# Minibinder variants against a Bacillota WrbA family flavodoxin

A tyrosine on a helix, with a histidine nearby, marks one end of this site on a multimeric flavodoxin of the WrbA family from Bacillota. The surface continues across a polar loop to a helix bearing acidic side chains.

Target sequence: MSKIVIFKGSPRKNGYTAKLLEQVAKGAKSKGAEVIEFDLNNPGIRGCQGCFYCRTHDGCAVNDYLQPMYEDIKEADAIVFGSPIYYYKITGQSKIWFDRTFPMTGNDYKPKYPGKKLITVFAQGNPDPKIGAEGVKFANDMLEELGWKLEDSINYCGTSHDPDLAMFDELSLRAFKDGENLVG

Starting minibinder, 72 residues: GESVYSDLSPRRQRMLFKNLAKVVRRYKEEGLEMSPDNFAAIRRLLKDDTRNLPALAQYRAEAEELLKILEQ

This is the structural model for those sequences.
């Protein structure tokens, strides 16, 4: 049974990023996958403390909501990450999560758990995709440095002003199919 | 609903406690300096969350032992 871990960087449960991530989850579940979800807006999340414990010991010394993700990621076949684009970049709480992935690399910065499939999902208020492009690239590049293979990246643009709901329906179907394809 | 960890499943709450126990003991054994922020979070879990999360009730005696270690 495939195991999929989804990191939800949206603070809004009914936002477009959250809805698209839900479609990825539904697609994976429709193929019998186990889906584990982490809400990156959880108030129990703490940032990296720069202690380097993870370079001399197994795991992270920060004991918080994210602790189970290390074992879940180790066991997972695929990772899904989603965040709205706020102020040109991913949400601040998502960046805190990115910092907490440091233990998944060694002293030579090589990934410990390579080879996973990756789907990323974004949404931005501005209709011009160039506004969010650097933030999207940043997130995708960092996740690929963990050894994860980007299979698809969705960015739904123009959400603030008369959003194109036909396009949202098309992207929702694409997200569902991405979820199905994570399972093989 | 008083714990920030209530959104974790009971199994994952237990995983969190087990990692916490390991970290506290290793910091003591090796004389490591824990950040004040992480110290406070661990202390809160040992003191408060073991009483607020049913999945952790079985660990209350160990939590008392770990508090003594942490506060030495």
């Amino acid at each position: 049974m495939s195991k999929i871990v989804i990191f939800k960087g949206s603070p809004r449960k009914n936002g477009y990023t959250a809805k698209l991530l839900e479609q990825v989850a539904k697609g994976a579940k429709s193929k019998g996958a186990e889906v584990i979800e982490f809400d990156l807006n959880n108030p129990g999340i703490r940032g990296c403390q720069g202690c380097f414990y993870c370079r001399t010991h197994d795991g992270c010394a920060v004991n918080d909501y994210l602790q189970p993700m290390y074992e879940d990621i180790k066991e997972a076949d695929a990772i899904v990450f989603g965040s709205p684009i706020y102020y040109y970049k991913i949400t601040g709480q998502s960046k805190i999560w990115f910092d907490r992935t440091f233990p998944m690399t060694g002293n030579d910065y090589k990934p410990k758990y390579p080879g996973k499939k990756l789907i990323t999902v974004f949404a931005q208020g501005n209709p011009d995709p160039k506004i969010g492009a650097e933030g999207v690239k940043f997130a995708n590049d960092m996740l690929e440095e963990l050894g994860w293979k980007l299979e698809d990246s969705i960015n739904y643009c123009g959400t603030s002003h008369d959003p194109d709901l036909a396009m949202f329906d098309e992207l929702s179907l694409r997200a569902f199919k991405d979820g199905e394809n994570l399972v093989g | 609903g008083e714990s920030v960890y209530s959104d974790l499943s009971p199994r994952r709450q237990r995983m969190l406690f087990k990692n916490l126990a390991k970290v506290v003991r290793r910091y003591k054994e090796e004389g490591l300096e824990m950040s004040p922020d992480n110290f406070a979070a661990i202390r809160r879990l040992l003191k408060d969350d073991t009483r607020n999360l049913p999945a952790l009730a079985q660990y209350r005696a160990e939590a008392e032992e770990l508090l003594k270690i942490l506060e030495q």

All structures and binding effects here are computed, not measured. Each variant is compared with the baseline, the best design up to that point, and every mutation is in the binder.

## R26H

Predicted affinity falls with R26H. The arginine, on the binder's first helix, only grazes target Y53, H57 and D58. The histidine variant cannot be placed reliably, so contacts do not explain the loss. The baseline keeps arginine.

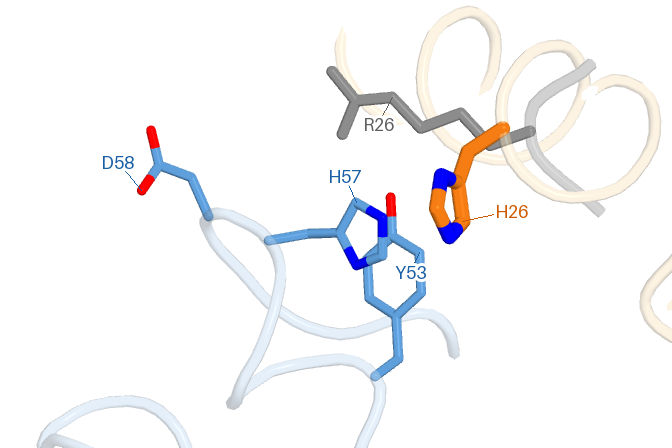
R26H near target Y53, H57 and D58, with the old side chain gray, the new one orange and target residues blue. In every panel, a dashed line is a polar contact in that particular model; the description keeps to bonds found in a majority of the models.

## D37E

D37E is computed to be unfavorable and is dropped. The aspartate, on the second helix, forms a salt bridge with target R46. Glutamate keeps the charge, so its extra length may be the problem, though there is no dependable model to check.

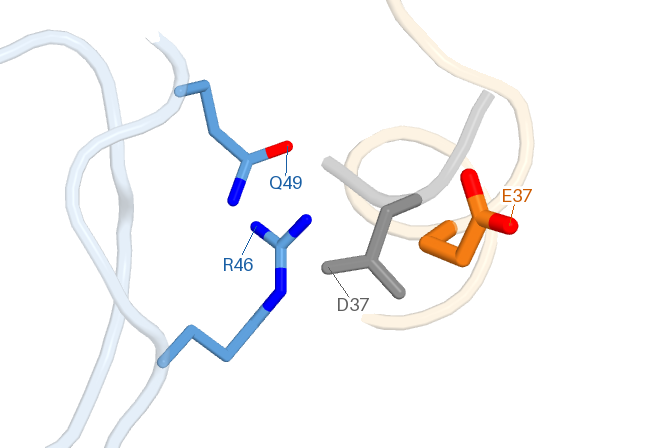
D37E beside target R46 and Q49.

## L32N

With L32N, predicted affinity is lower. This loop leucine rests against target Y53, and a small polar amide would probably cover the ring less well. The variant's binding geometry is uncertain, and leucine stays.

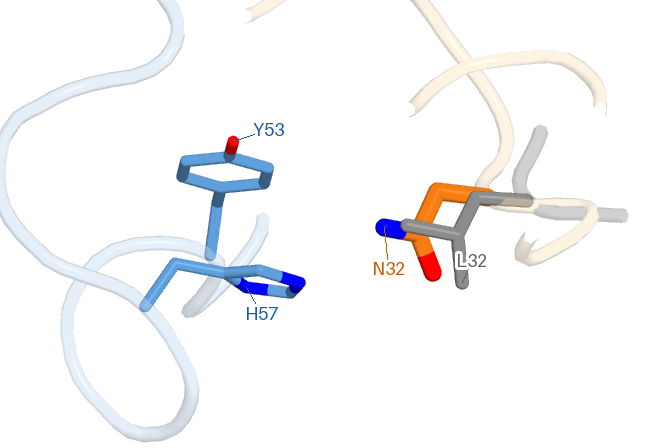
L32N with target Y53 and H57.

## Y27Q

Y27Q is predicted to be damaging. From the first helix, the tyrosine lies against target Y53 and A61. The glutamine variant yields no trustworthy pose, but losing a broad aromatic surface is a plausible cause. Tyrosine is retained.

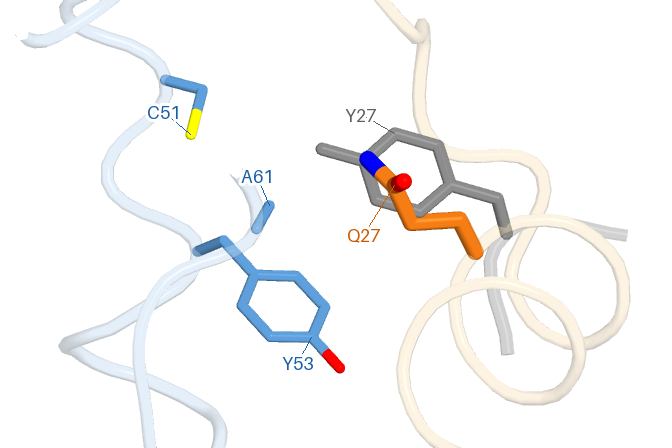
Y27Q alongside target C51, Y53 and A61.

## L20A

The modelled interface improves with L20A, which enters the baseline. Leucine on the first helix packs against target N63 and hydrogen-bonds to it through the backbone, whereas alanine hardly reaches it. The backbone of binder L16 now bonds to N63, while binder D7 loses its bond to target N42. A smaller side chain may let the helix settle better around N63.

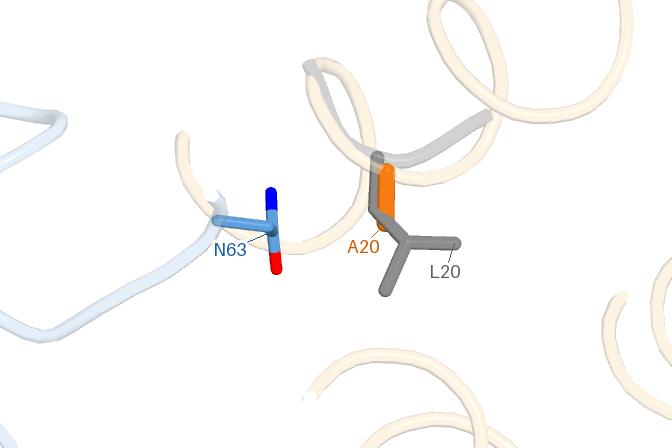
L20A next to target N63.

## A41L

A41L is predicted to be tolerated, with no clear gain. Alanine on the second helix touches target R46, and leucine also reaches target D64. Elsewhere, binder D7 regains its bond to target N42, but binder K22 loses one to the backbone of target D58. These and other shifts may cancel out. Alanine remains.

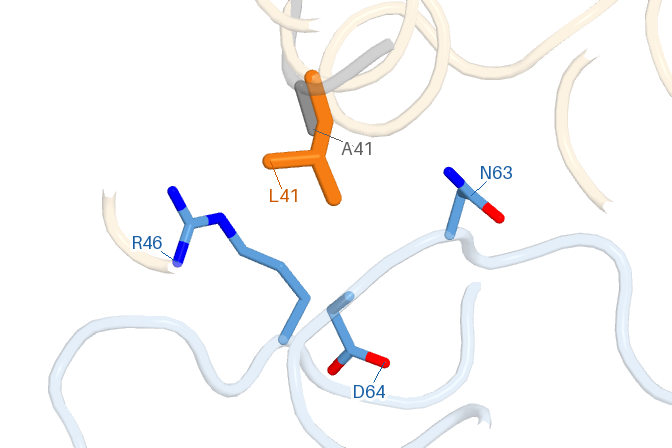
A41L near target R46, N63 and D64.

## L8Q

Predicted affinity falls sharply with L8Q, so it is set aside. The leucine sits in the loop before the first helix, against target Y65 and P68. No reliable complex emerges for glutamine, whose polar amide probably suits these rings poorly.

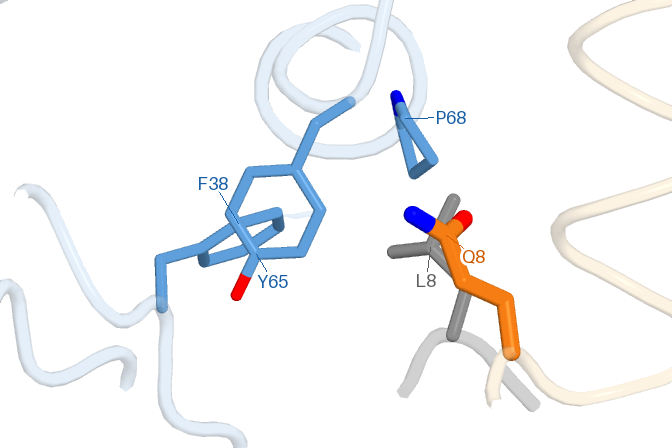
L8Q with target F38, Y65 and P68.

## L8Y

L8Y is computed to be unfavorable. Tyrosine preserves the packing against target Y65 and P68 and adds a hydrogen bond to the Y65 backbone. However, binder V4 and Y5 lose contact with target G44 and Y65, respectively. Accommodating the hydroxyl may cost more than its bond returns. The baseline is unchanged.

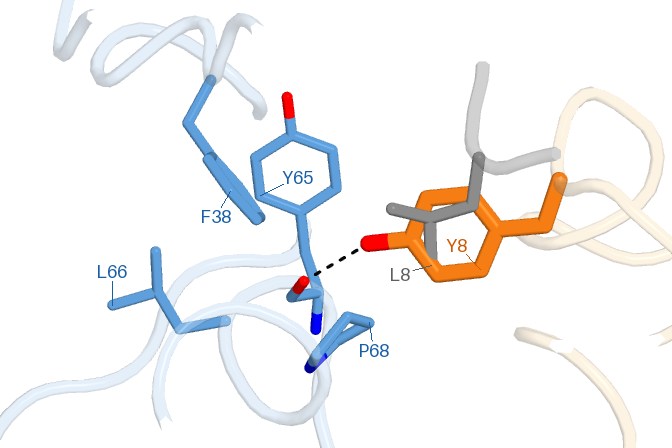
L8Y among target F38, Y65, L66 and P68.

## R12Q

Predicted affinity rises with R12Q, and the mutation is carried forward. The first-helix arginine touches target I36 and P68 and forms a salt bridge with D72, but lies near the target's positive K3. Glutamine keeps the P68 contact and hydrogen-bonds to D72. Binder R11 now pairs with target D72 and E75, while binder S35 lets go of target Q49. Less crowding of positive charge and the new salt bridges likely account for the gain.

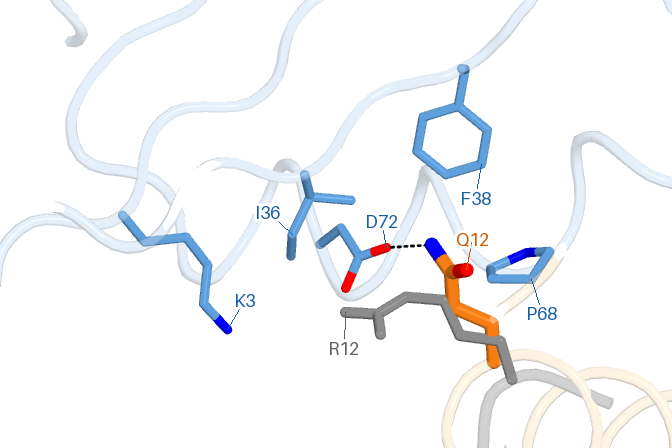
R12Q with target K3, I36, F38, P68 and D72.

## V4R

V4R leaves predicted affinity about the same and is not adopted. The loop valine touches target G44, while arginine finds no lasting partner. Binder Y5 gains a hydrogen bond to target N63, and packing shifts elsewhere. The valine contact appears dispensable.

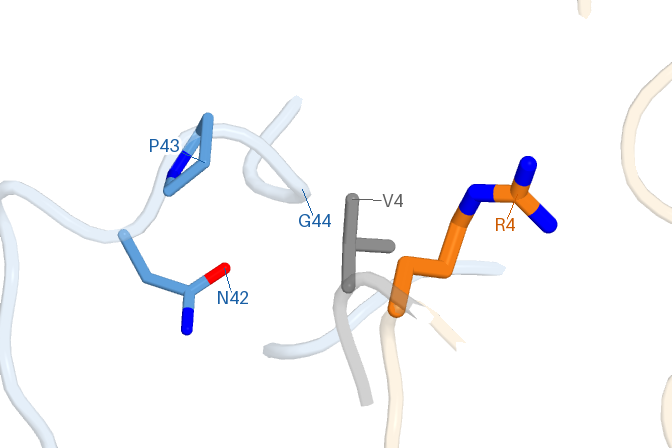
V4R near target N42, P43 and G44.

## L8R

The modelled interface deteriorates greatly with L8R. Arginine still touches target Y65 and bonds to the backbone of target E37, but gives up leucine's contact with target P68. A charged group seems a poor match for this nonpolar patch. Leucine stays.

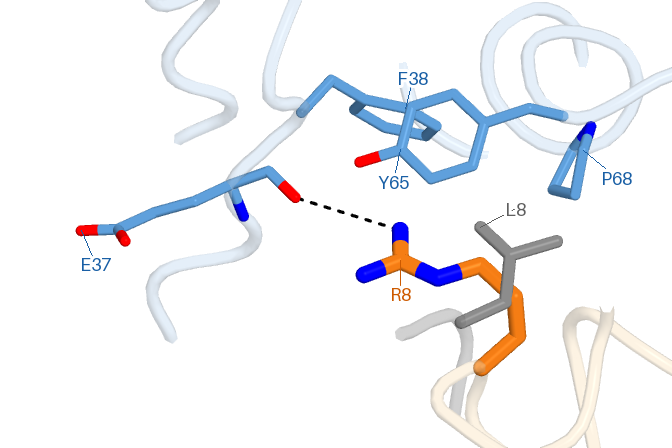
L8R beside target E37, F38, Y65 and P68.

## R26D

R26D is predicted to be strongly advantageous and joins the baseline. Where arginine only skims target Y53 and H57, aspartate packs against both and hydrogen-bonds to Y53. Binder K22 and V23 also engage Y53, and binder N19 gains a bond to target N63. The short acid may let the helix sit closer, outweighing the lost contacts of binder L32 with target Y53 and binder D37 with target R46.

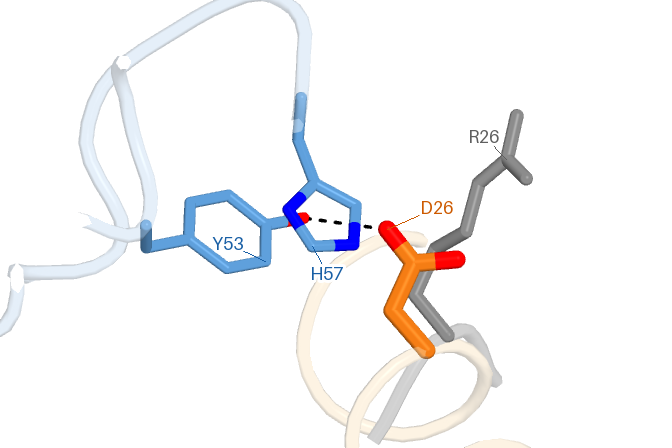
R26D with target Y53 and H57.

## E30D

Predicted affinity is essentially unchanged by E30D. Both acids hydrogen-bond from the first helix to target H57, although aspartate lacks glutamate's packing against the ring. The bond may matter more than side-chain length. The baseline keeps glutamate.

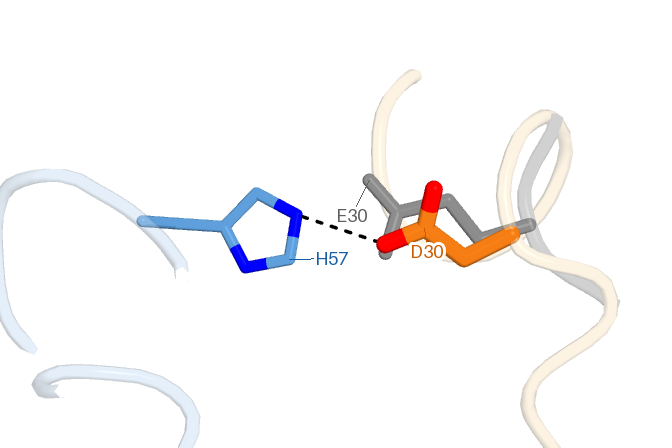
E30D next to target H57.

## N19Y

For N19Y, predicted affinity is lower. The first-helix asparagine hydrogen-bonds to target N63, Q67 and the C60 backbone. Tyrosine instead bonds to the target's D58 backbone and lies against Y53, G59, C60 and Q67. Binder L16 also loses its bond to target N63. Broader packing apparently cannot replace the polar network, and asparagine is retained.

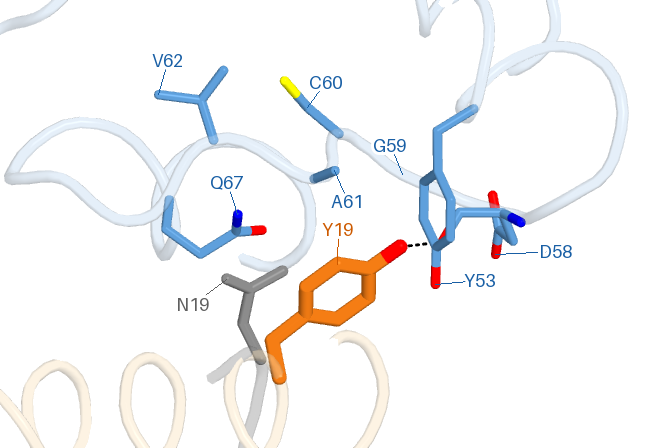
N19Y among target Y53, D58, G59, C60, A61, V62 and Q67.

## D26Y

The modelled interface deteriorates with D26Y, so aspartate stays. Tyrosine still contacts target Y53 and H57 but makes no hydrogen bond to Y53. Binder K22 and V23 lose hold of Y53, and binder E30 loses its bond to H57. The bulky ring may push this stretch of helix away.

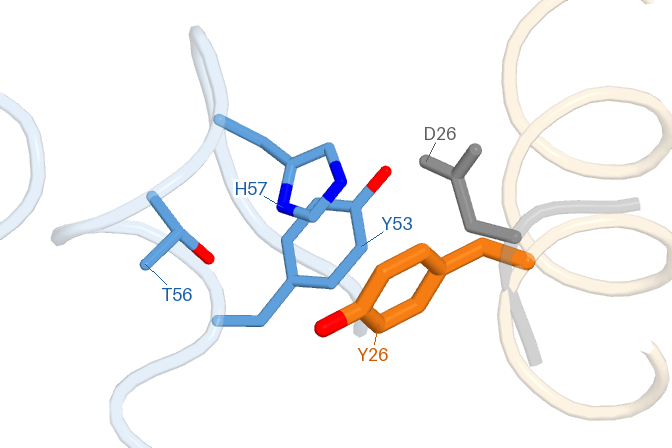
D26Y near target Y53, T56 and H57.

## N38L

N38L is predicted to be damaging and is not kept. From the second helix, asparagine hydrogen-bonds to target R46 and the backbone of target A61 and N63. Leucine merely rests on A61. Losing those bonds probably outweighs the restored salt bridge between binder D37 and target R46.

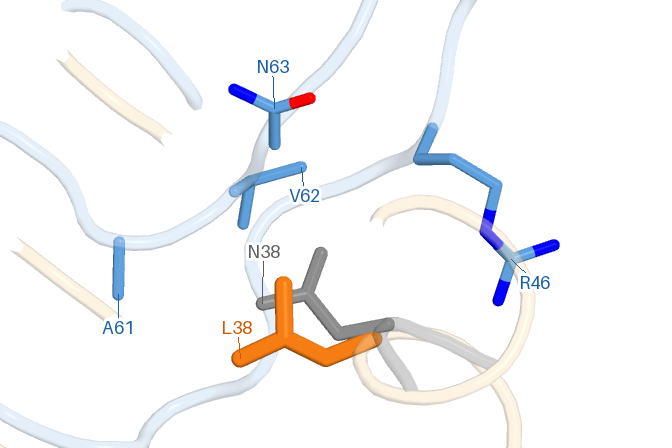
N38L with target R46, A61, V62 and N63.

## L8F

L8F is computed to be roughly neutral. Phenylalanine keeps leucine's contacts with target Y65 and P68 and adds target F38, but binder V4 and Y5 lose contacts nearby. A wholly nonpolar ring seems to suit the patch, at some cost to the loop. The baseline keeps leucine.

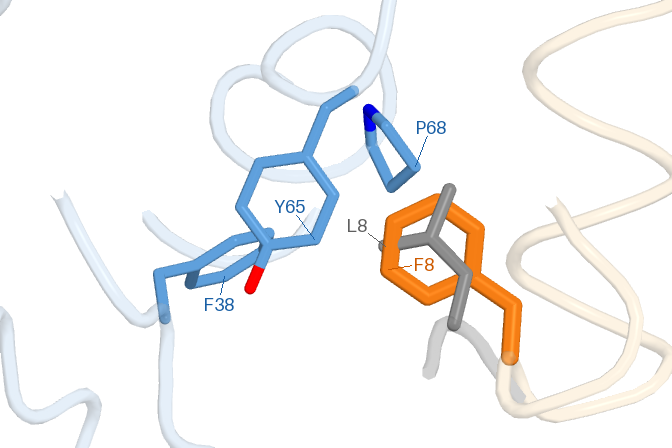
L8F beside target F38, Y65 and P68.

## R12Q/L20A/R26D

The best design overall is R12Q/L20A/R26D. Its predicted affinity is far higher than that of the starting design, and its interface is modelled with confidence.

Final sequence: GESVYSDLSPRQQRMLFKNAAKVVRDYKEEGLEMSPDNFAAIRRLLKDDTRNLPALAQYRAEAEELLKILEQ

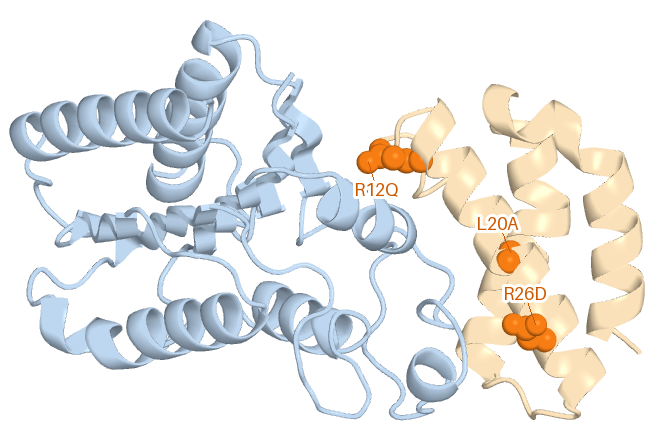
The whole final complex, with the target pale blue, the binder pale orange and the R12Q/L20A/R26D side chains as orange spheres.

## What this target wants from a binder

Around target Y53 and H57, the predictions favor a short acid at binder position 26, an aromatic ring at 27 and either acid at 30. Arginine, histidine and tyrosine all appear less suitable at 26.

Along the target loop containing N63, they favor compact hydrogen-bonding side chains, namely binder N19 and N38, with a small alanine at 20. Tyrosine at 19 and leucine at 38 sacrifice those bonds and lower predicted affinity.

Against target Y65 and P68, the models prefer leucine or phenylalanine at binder position 8. Nearby, they favor neutral glutamine at 12, with binder R11 serving target D72 and E75. Above all, they argue against polar or charged side chains at position 8, where glutamine and arginine cause the largest predicted losses.